# A Minibinder Against a Putative Pterin-4-alpha-carbinolamine Dehydratase

Target, a bacterial putative pterin-4-alpha-carbinolamine dehydratase: MTDLPEGWTREGEEITRAFRFADFSEAWGFMSRVALLAERADHHPDWRNVWNLVEIRLTTHDAQGLTPKDLALAAAINDLI

Starting binder, 85 residues: SKSMKEHFEEQAERMLKSILPFIKDDKKDEVIKEYNKMKNDVLKEIEEDGVEKFDYEDLNKYVWKLLEKEIKFFRKNKDKYLKPQ

In silico complex, binder last:
Amino acid sequence: MTDLPEGWTREGEEITRAFRFADFSEAWGFMSRVALLAERADHHPDWRNVWNLVEIRLTTHDAQGLTPKDLALAAAINDLI
Amino acid sequence: SKSMKEHFEEQAERMLKSILPFIKDDKKDEVIKEYNKMKNDVLKEIEEDGVEKFDYEDLNKYVWKLLEKEIKFFRKNKDKYLKPQ
């Protein structure tokens, strides 16, 4: 059993975490940084934003489930906050 | 009161500042120039759409457009501009 990075939960074949910021500006600064992490890792989230809330979902579609890429990106995203 | 373009410009500047630490030191000026081009393209869209008054849903739409341009740019250029992991 692989431990998930802090704050992430498993929902079926994906892991998810919700991030809440002080305002819209901080949320979008965070999203801009996540976008760069994703490009550097060549692994991309499914995500949404509402005001100061960012919800991120990670899975590896080709593997039809989780891989180390999902866990590594989740951990890297955690380091941004 | 600030216009939509002014609100968008302020947000775009904050987004740019947030990503600069990920950019190779000798490439930051070039990325700033390219980012400003992306920002100006969206500002032109705001003007063409005729959106002058601030509205949160409209601002959200335009910052998503900017993020999509950012993603497209770095997807083509990551090894050139981004610091390694």
């Amino acid at each position: 059993m692989t431990d998930l990075p802090e704050g992430w939960t498993r929902e079926g074949e994906e892991i998810t975490r919700a991030f809440r910021f002080a305002d819209f500006s901080e949320a979008w600064g965070f999203m801009s940084r996540v976008a760069l992490l994703a490009e550097r890792a060549d692994h991309h989230p499914d995500w949404r934003n509402v005001w100061n809330l960012v919800e991120i979902r990670l899975t590896t579609h080709d593997a039809q489930g989780l891989t180390p890429k999902d866990l590594a990106l989740a951990a890297a995203i955690n380091d941004l906050i | 009161s600030k216009s939509m373009k002014e609100h968008f410009e302020e947000q775009a500047e904050r987004m740019l500042k947030s990503i600069l630490p990920f950019i190779k030191d000798d490439k930051k000026d070039e990325v700033i120039k390219e980012y400003n081009k992306m920002k100006n393209d969206v500002l032109k869209e705001i003007e063409e759409d005729g959106v002058e008054k601030f509205d949160y849903e409209d601002l959200n739409k335009y910052v998503w457009k900017l993020l999509e341009k950012e993603i497209k740019f770095f997807r083509k250029n990551k090894d050139k501009y981004l610091k390694p992991q």

The site is largely helical. At one end, target Phe24, Trp28, Met31, Trp47 and Trp51 form a mostly aromatic surface beside Asn49. Target Ser32, Ala35 and Leu36 occupy the middle, and Glu39 and Arg40 make a charged edge. The binder meets this site with helices 1 and 3 and its C-terminal tail.

All structures and binding outcomes here come from computed predictions of the interface, not from measurement. Each round mutates the best design so far, and its mutations are carried forward only if predicted binding improves.

## Round 1

Trp64→Leu and Leu67→Tyr change helix 3 residues that both rest against target Trp28, Met31 and Trp47. In the tail, Leu82→Tyr alters a contact with target Leu36, and Gln85→Arg replaces a hydrogen-bond partner of target Arg40.

Computed binding goes down sharply, and the variant cannot be placed reliably on the target. Disturbed packing around the target tryptophans is a plausible cause, though no mutation is tested separately.

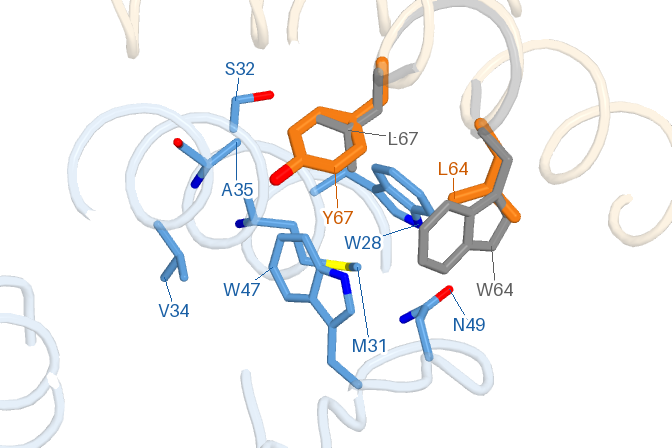
Leu67→Tyr and Trp64→Leu, laid onto the earlier design's pose near target Trp28, Met31 and Trp47, with old side chains gray, new ones orange and target residues blue. Dashes in these pictures mark polar contacts in a single prediction; the text follows the consensus of the predictions, so the two can differ.

## Round 2

Arg14→Gly removes a helix 1 side chain that hydrogen-bonds to target Ser25. On helix 3, Leu59→Phe and Glu70→Phe change residues touching target Phe24 and Leu36, respectively.

Predicted binding is essentially unchanged. Phe59 still meets target Phe24, and Phe70 covers target Ser32 and Leu36, while Gly14 has no steady partner and binder Gln85 loses its hydrogen bond. These changes may be minor or may cancel.

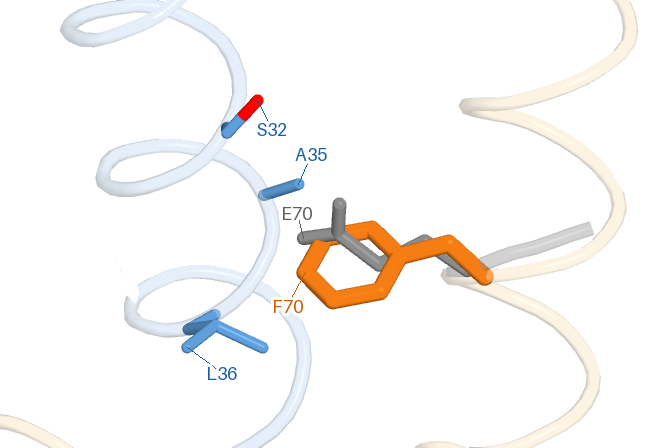
Glu70→Phe beside target Ser32, Ala35 and Leu36.

## Round 3

Trp64→Phe shrinks the helix 3 ring that lies against target Trp28, Met31 and Trp47.

The predicted effect is strongly negative, and no dependable binding arrangement emerges. Aromatic character alone appears insufficient: this patch probably needs the breadth of tryptophan's indole, which the leucine of round 1 also lacks.

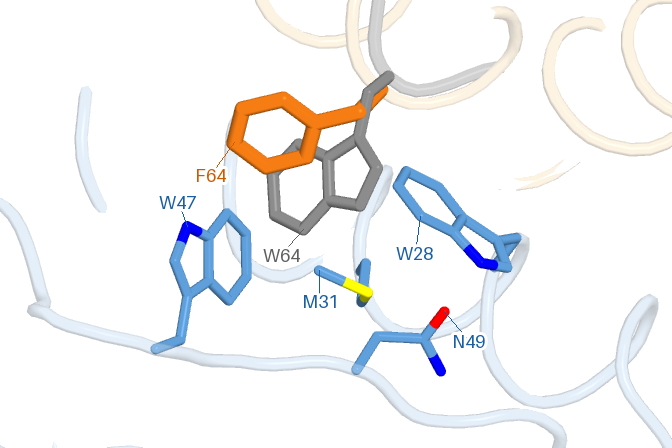
Trp64→Phe among target Trp28, Met31, Trp47 and Asn49.

## Round 4

On helix 1, Gln11→Ile replaces a residue that touches target Phe24 and hydrogen-bonds to Ser25, and Ile19→Leu reshapes one against target Ser32, Arg33 and Leu36. Glu70→Phe, beside target Leu36, accompanies them.

The variant is predicted to bind better and becomes the best design so far. Ile11 reaches target Trp28 as well as Phe24 and Ser25, Leu19 meets target Ser32 and Leu36, and Phe70 lies on target Ser32. Binder Arg14 trades its hydrogen bond for a salt bridge to target Glu26. Extra nonpolar cover for the aromatic surface may help, but the credit cannot be divided.

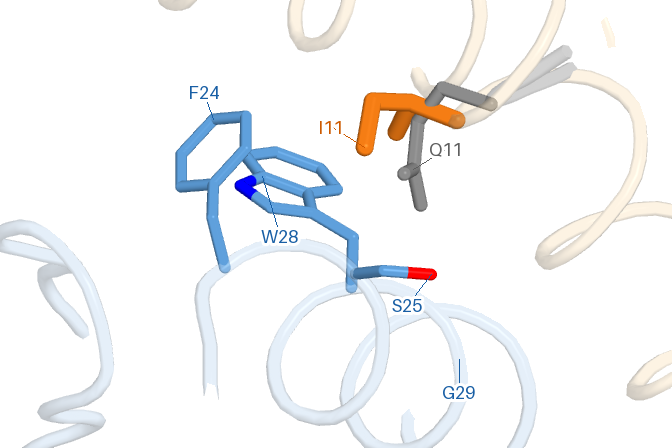
Gln11→Ile beside target Phe24, Ser25 and Trp28.

## Round 5

Ser18→Asn changes a helix 1 residue hydrogen-bonded to the backbone of target Gly29. On helix 3, Asn60→His replaces a hydrogen-bond partner of target Asn49, and Val63→Ala trims a contact with target Phe24 and Trp28.

Predicted binding is reduced. Yet Asn18 hydrogen-bonds to target Arg33, His60 keeps the bond to target Asn49, and Ala63 still touches both rings. The contacts do not explain the decline.

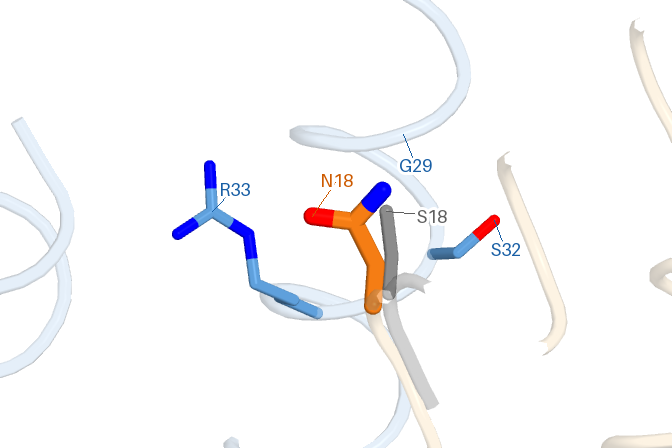
Ser18→Asn near target Gly29, Ser32 and Arg33.

## Round 6

Leu67→His and Ile71→Gln put polar groups where helix 3 meets target Trp28, Trp47 and Ala35. Phe74→Leu and Leu82→Tyr alter residues resting on target Leu36.

The variant is predicted to bind far worse, and its position on the target is uncertain. Burying polar groups against a nonpolar surface is costly and may contribute, although any of the four mutations could be responsible.

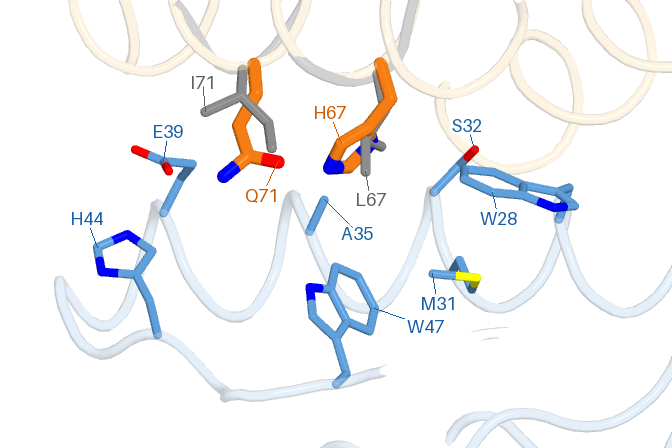
Leu67→His and Ile71→Gln, laid onto the earlier design's pose near target Trp28, Ala35 and Trp47.

## Round 7

Val63→Ser puts a small hydroxyl-bearing side chain on helix 3, where valine touches target Phe24 and Trp28.

Computed binding goes up, and Ser63 is kept. It touches the same rings without a new hydrogen bond to the target, while binder Arg14 loses its salt bridge. Relief of crowding is possible, though the contacts do not show it; if so, the decline with Ala63 in round 5 may stem from its companion mutations.

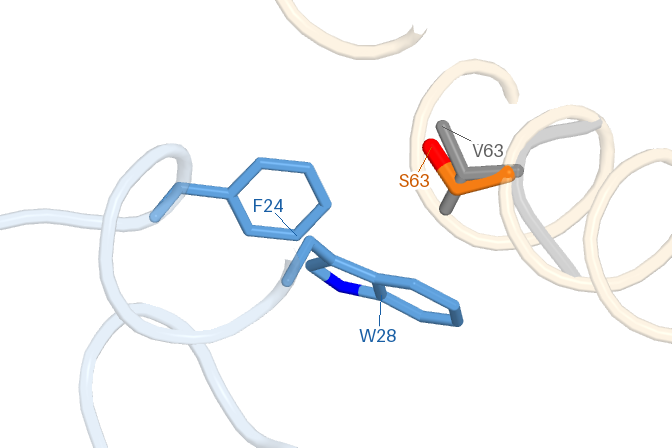
Val63→Ser against target Phe24 and Trp28.

## Round 8

Ile11→Val shortens the helix 1 side chain spanning target Phe24, Ser25 and Trp28.

The predicted effect is negative. Val11 retains both rings but no longer reaches target Ser25, and binder Arg14 regains its salt bridge to target Glu26. In this setting, isoleucine's extra carbon seems to supply useful packing.

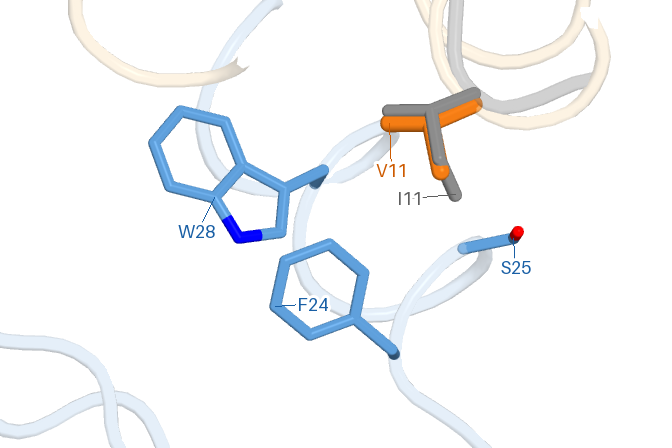
Ile11→Val next to target Phe24, Ser25 and Trp28.

## Round 9

Leu59→Ile, Phe70→Asp and Ile71→Trp change helix 3 contacts with target Phe24, Leu36 and Ala35, respectively. Gln85→Val alters a tail residue that only grazes target Arg40.

Predicted binding is greatly reduced, leaving no trustworthy model of the complex. Tryptophan may be too bulky opposite target Ala35, and aspartate is a poor helix former, but neither effect is isolated.

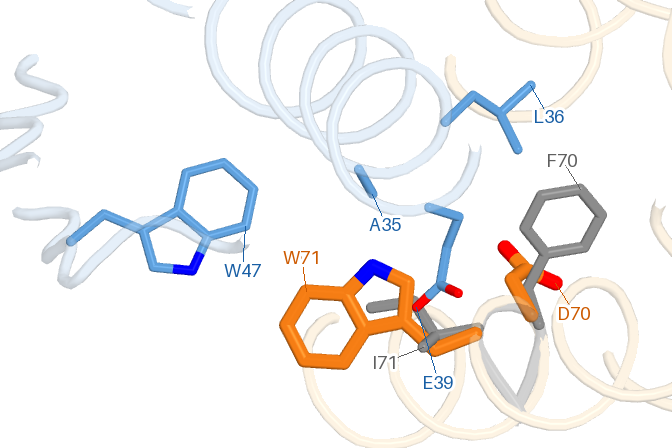
Ile71→Trp and Phe70→Asp near target Ala35, Leu36 and Glu39.

## Round 10

Arg14→Val exchanges a long, charged helix 1 side chain, lying against target Glu26, for a short nonpolar one.

Computed binding stays about level, so Arg14 remains. Valine touches target Ser25 instead, suggesting that this position does not need a positive charge.

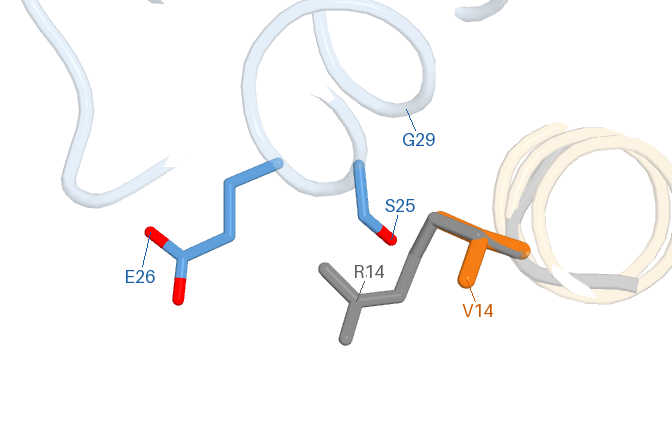
Arg14→Val beside target Ser25, Glu26 and Gly29.

## Round 11

Ile11→Val and Arg14→Val return together, changing residues that cover target Phe24, Ser25, Glu26 and Trp28. Asn60→Gln lengthens the partner of target Asn49, and Phe70→Glu restores the starting residue beside target Leu36.

Predicted binding is improved, and all four are carried forward. Gln60 hydrogen-bonds to both the backbone and side chain of target Asn49 and touches Phe24. Glu70 and the backbone of binder Met15 hydrogen-bond to target Ser32, while the valines cover the same target residues as their predecessors. Since Val11 alone is unfavorable and Val14 alone neutral, the polar contacts are a likely source of the gain, though the mutations may act jointly.

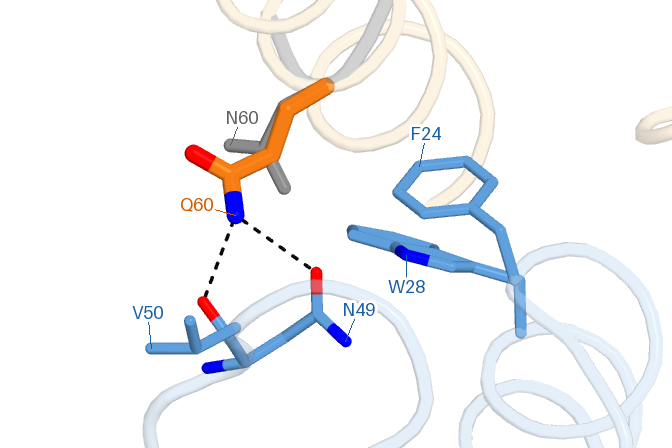
Asn60→Gln with target Phe24, Trp28 and Asn49.

## Round 12

Glu10→Arg changes a helix 1 residue that skims target Ser25, and Phe54→Asn a loop residue resting on target Trp51. Leu59→Phe and Gln60→Arg alter neighbors of target Phe24, the latter also bonded to target Asn49.

This combination is predicted to bind worse. Asn54 loses hold of target Trp51, although Phe59 now reaches it, and Arg60 keeps only the backbone bond to target Asn49. The missing loop ring or the missing amide could account for the loss.

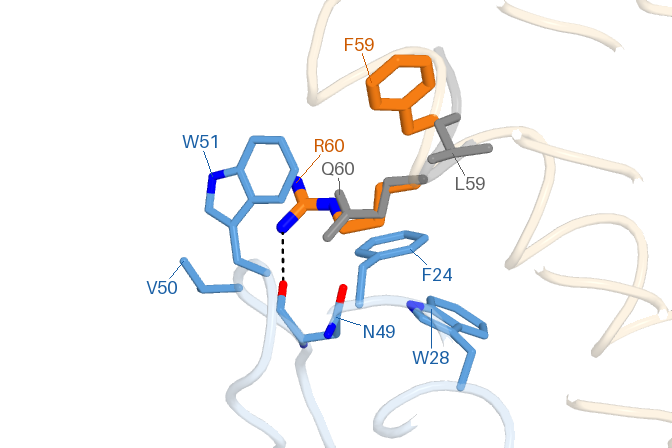
Gln60→Arg and Leu59→Phe near target Phe24, Asn49 and Trp51.

## Round 13

Tyr56→Leu replaces a helix 3 ring that touches target Phe24 and Trp51 and hydrogen-bonds to the latter's backbone. Val14→Gln changes a contact with target Ser25 and Glu26, Ser63→Phe one with target Phe24 and Trp28, and Lys83→Tyr a tail residue whose backbone bonds to target Arg40.

Computed binding falls steeply. Leu56 and Phe63 retain their aromatic neighbors, but the hydrogen bonds from binder positions 15, 56 and 83 disappear, and Gln14 and Tyr83 make only glancing contact. Lost bonds and crowding at position 63 are both plausible causes.

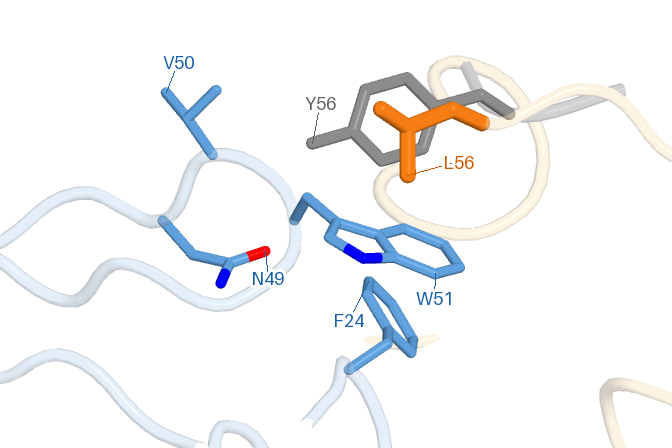
Tyr56→Leu beside target Phe24, Asn49 and Trp51.

## Round 14

Ser18→Tyr enlarges a residue facing target Gly29 and Arg33, and Leu82→Tyr one touching target Leu36. Tyr56→Ile and Ser63→Ile place branched side chains where helix 3 meets target Phe24, Trp28 and Trp51.

A large drop in predicted binding follows. Ile56 loses target Trp51, Ile63 loses target Phe24, and binder Leu67 leaves target Trp28 and Met31. Tyr18 gains a hydrogen bond to target Glu26, and Tyr82 moves to target Arg40. Together, the mutations appear to unseat helix 3 from the aromatic surface.

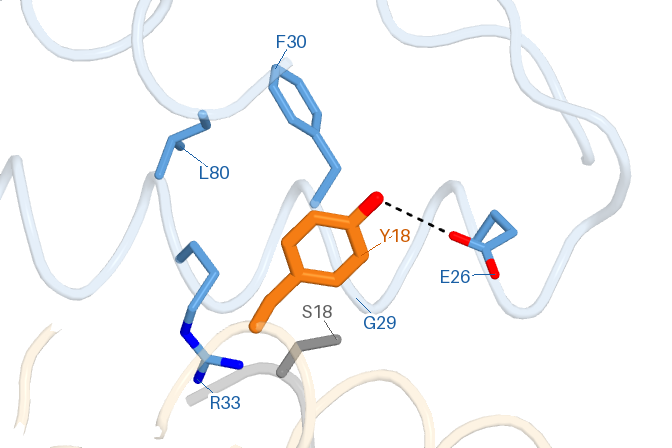
Ser18→Tyr near target Glu26, Gly29 and Arg33.

## Round 15

Phe22→Val removes a helix 1 ring that contacts target Arg33, Leu36, Leu37 and Leu80.

The predicted effect is roughly neutral, and Phe22 stays. Valine only brushes target Arg33 and Leu36, so the ring's broad contact apparently contributes little, or is offset by a new backbone hydrogen bond from binder Ser18 to target Arg33.

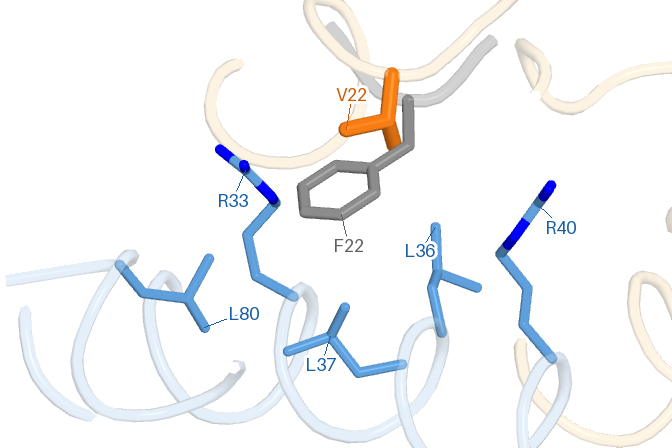
Phe22→Val among target Arg33, Leu36, Leu37 and Leu80.

## Round 16

Arg75→Met removes the charge from a helix 3 residue that forms a salt bridge with target Glu39 and a hydrogen bond with target His44.

The variant is predicted to bind much worse. Met75 makes neither interaction and scarcely reaches target Glu39, while binder Met15 loses target Ser32. Arginine's guanidinium group probably anchors this end of the helix in a way a nonpolar chain cannot.

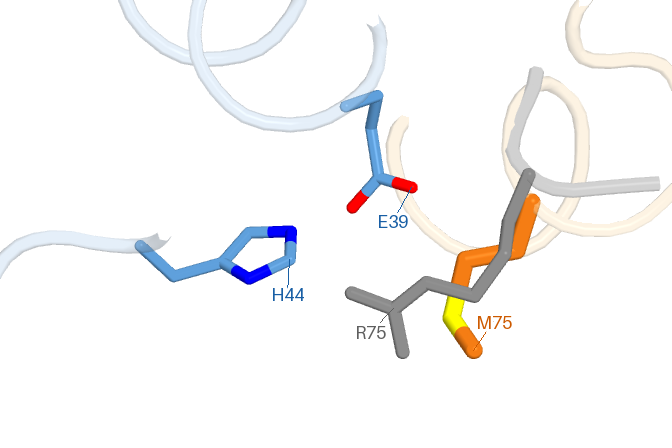
Arg75→Met beside target Glu39 and His44.

## Round 17

Leu67→Val shortens a contact with target Trp28, Met31 and Trp47. Arg75→Met again replaces the partner of target Glu39 and His44, and Lys83→Glu reverses a charge where the tail backbone bonds to target Arg40.

Predicted binding is severely reduced. Val67 touches target Trp28 and Ser32 but misses Met31 and Trp47, Met75 lacks the salt bridge, and Glu83 keeps the backbone bond. Met75 alone could explain the result, so the cost of the others is unknown.

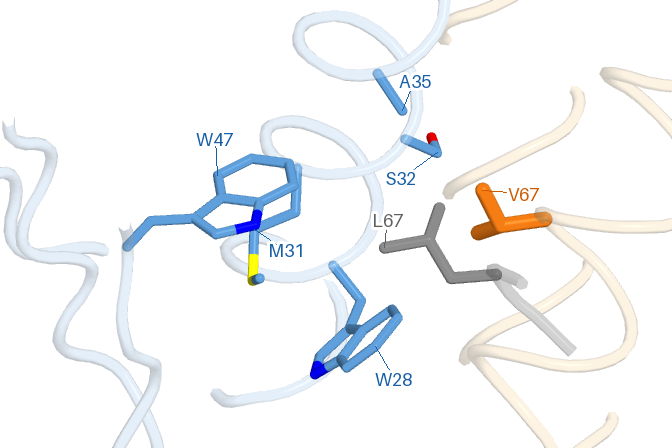
Leu67→Val near target Trp28, Met31, Ser32 and Trp47.

## Round 18

Ser18→Asn changes the residue facing target Gly29 and Arg33. Glu13→Lys on helix 1, with Asn40→Asp and Leu43→Met on helix 2, alters binder positions that have no lasting contact with the target.

Computed binding hardly moves. Asn18 keeps serine's neighbors and the others remain off the interface, which probably explains the tolerance.

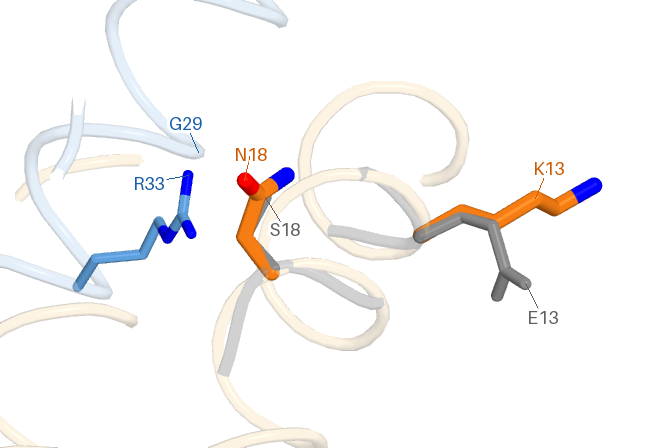
Ser18→Asn and Glu13→Lys, with target Gly29 and Arg33.

## Round 19

Val14→Ile adds a carbon to the helix 1 residue lying against target Ser25 and Glu26.

Predicted binding is about the same, so Val14 stays. Ile14 touches only target Ser25, and binder Gln85 gains a hydrogen bond to the backbone of target Arg40. Position 14 again seems to ask little of its side chain.

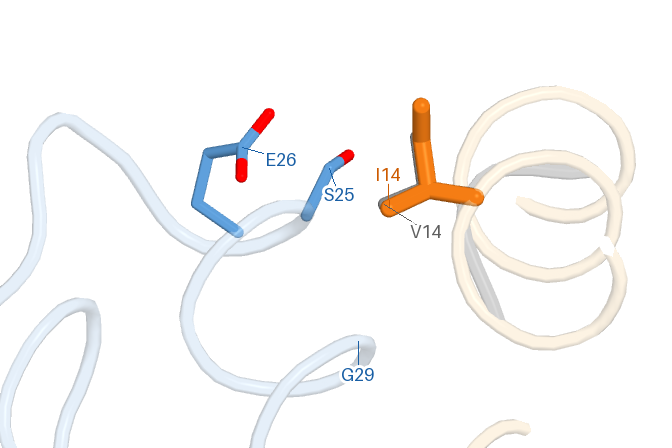
Val14→Ile beside target Ser25, Glu26 and Gly29.

## What the target wants from a binder

The best design overall comes from round 11: SKSMKEHFEEVAEVMLKSLLPFIKDDKKDEVIKEYNKMKNDVLKEIEEDGVEKFDYEDLQKYSWKLLEKEIKFFRKNKDKYLKPQ

It carries Gln11→Val, Arg14→Val, Ile19→Leu, Asn60→Gln and Val63→Ser, and is predicted to bind far better than the start, with a confidently modelled interface.

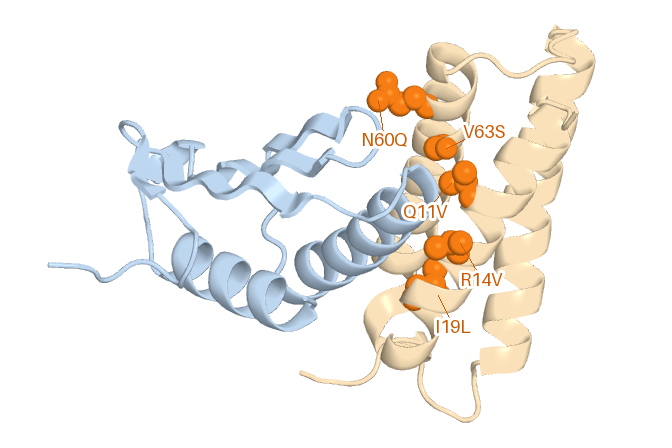
The final complex, with the target pale blue, the binder pale orange and side chains that differ from the start as orange spheres.

The predictions most clearly favor two anchors on helix 3, each tested alone: tryptophan at binder position 64, against target Trp28, Met31 and Trp47, and arginine at 75, paired with target Glu39 and His44. Single mutations also favor serine over valine at 63 and isoleucine over valine at 11, even though the best design carries Val11.

With less certainty, combined mutations favor binder Tyr56 against target Trp51, Gln60 bonded to target Asn49, and nonpolar Leu67, Ile71 and Phe74 along the middle of the site. Binder Glu70 offers a hydrogen bond to target Ser32, although phenylalanine is also accommodated there. Position 14 is permissive, 18 accepts asparagine, and 22 accepts valine.

The predictions argue against shrinking binder Trp64 or neutralizing Arg75. More tentatively, they disfavor aliphatic replacements for Tyr56, bulk at 63 or 71, and polar groups at 67 and 71. The favored binder fits closely against the target's aromatic surface and supplies matching polar partners along its edges.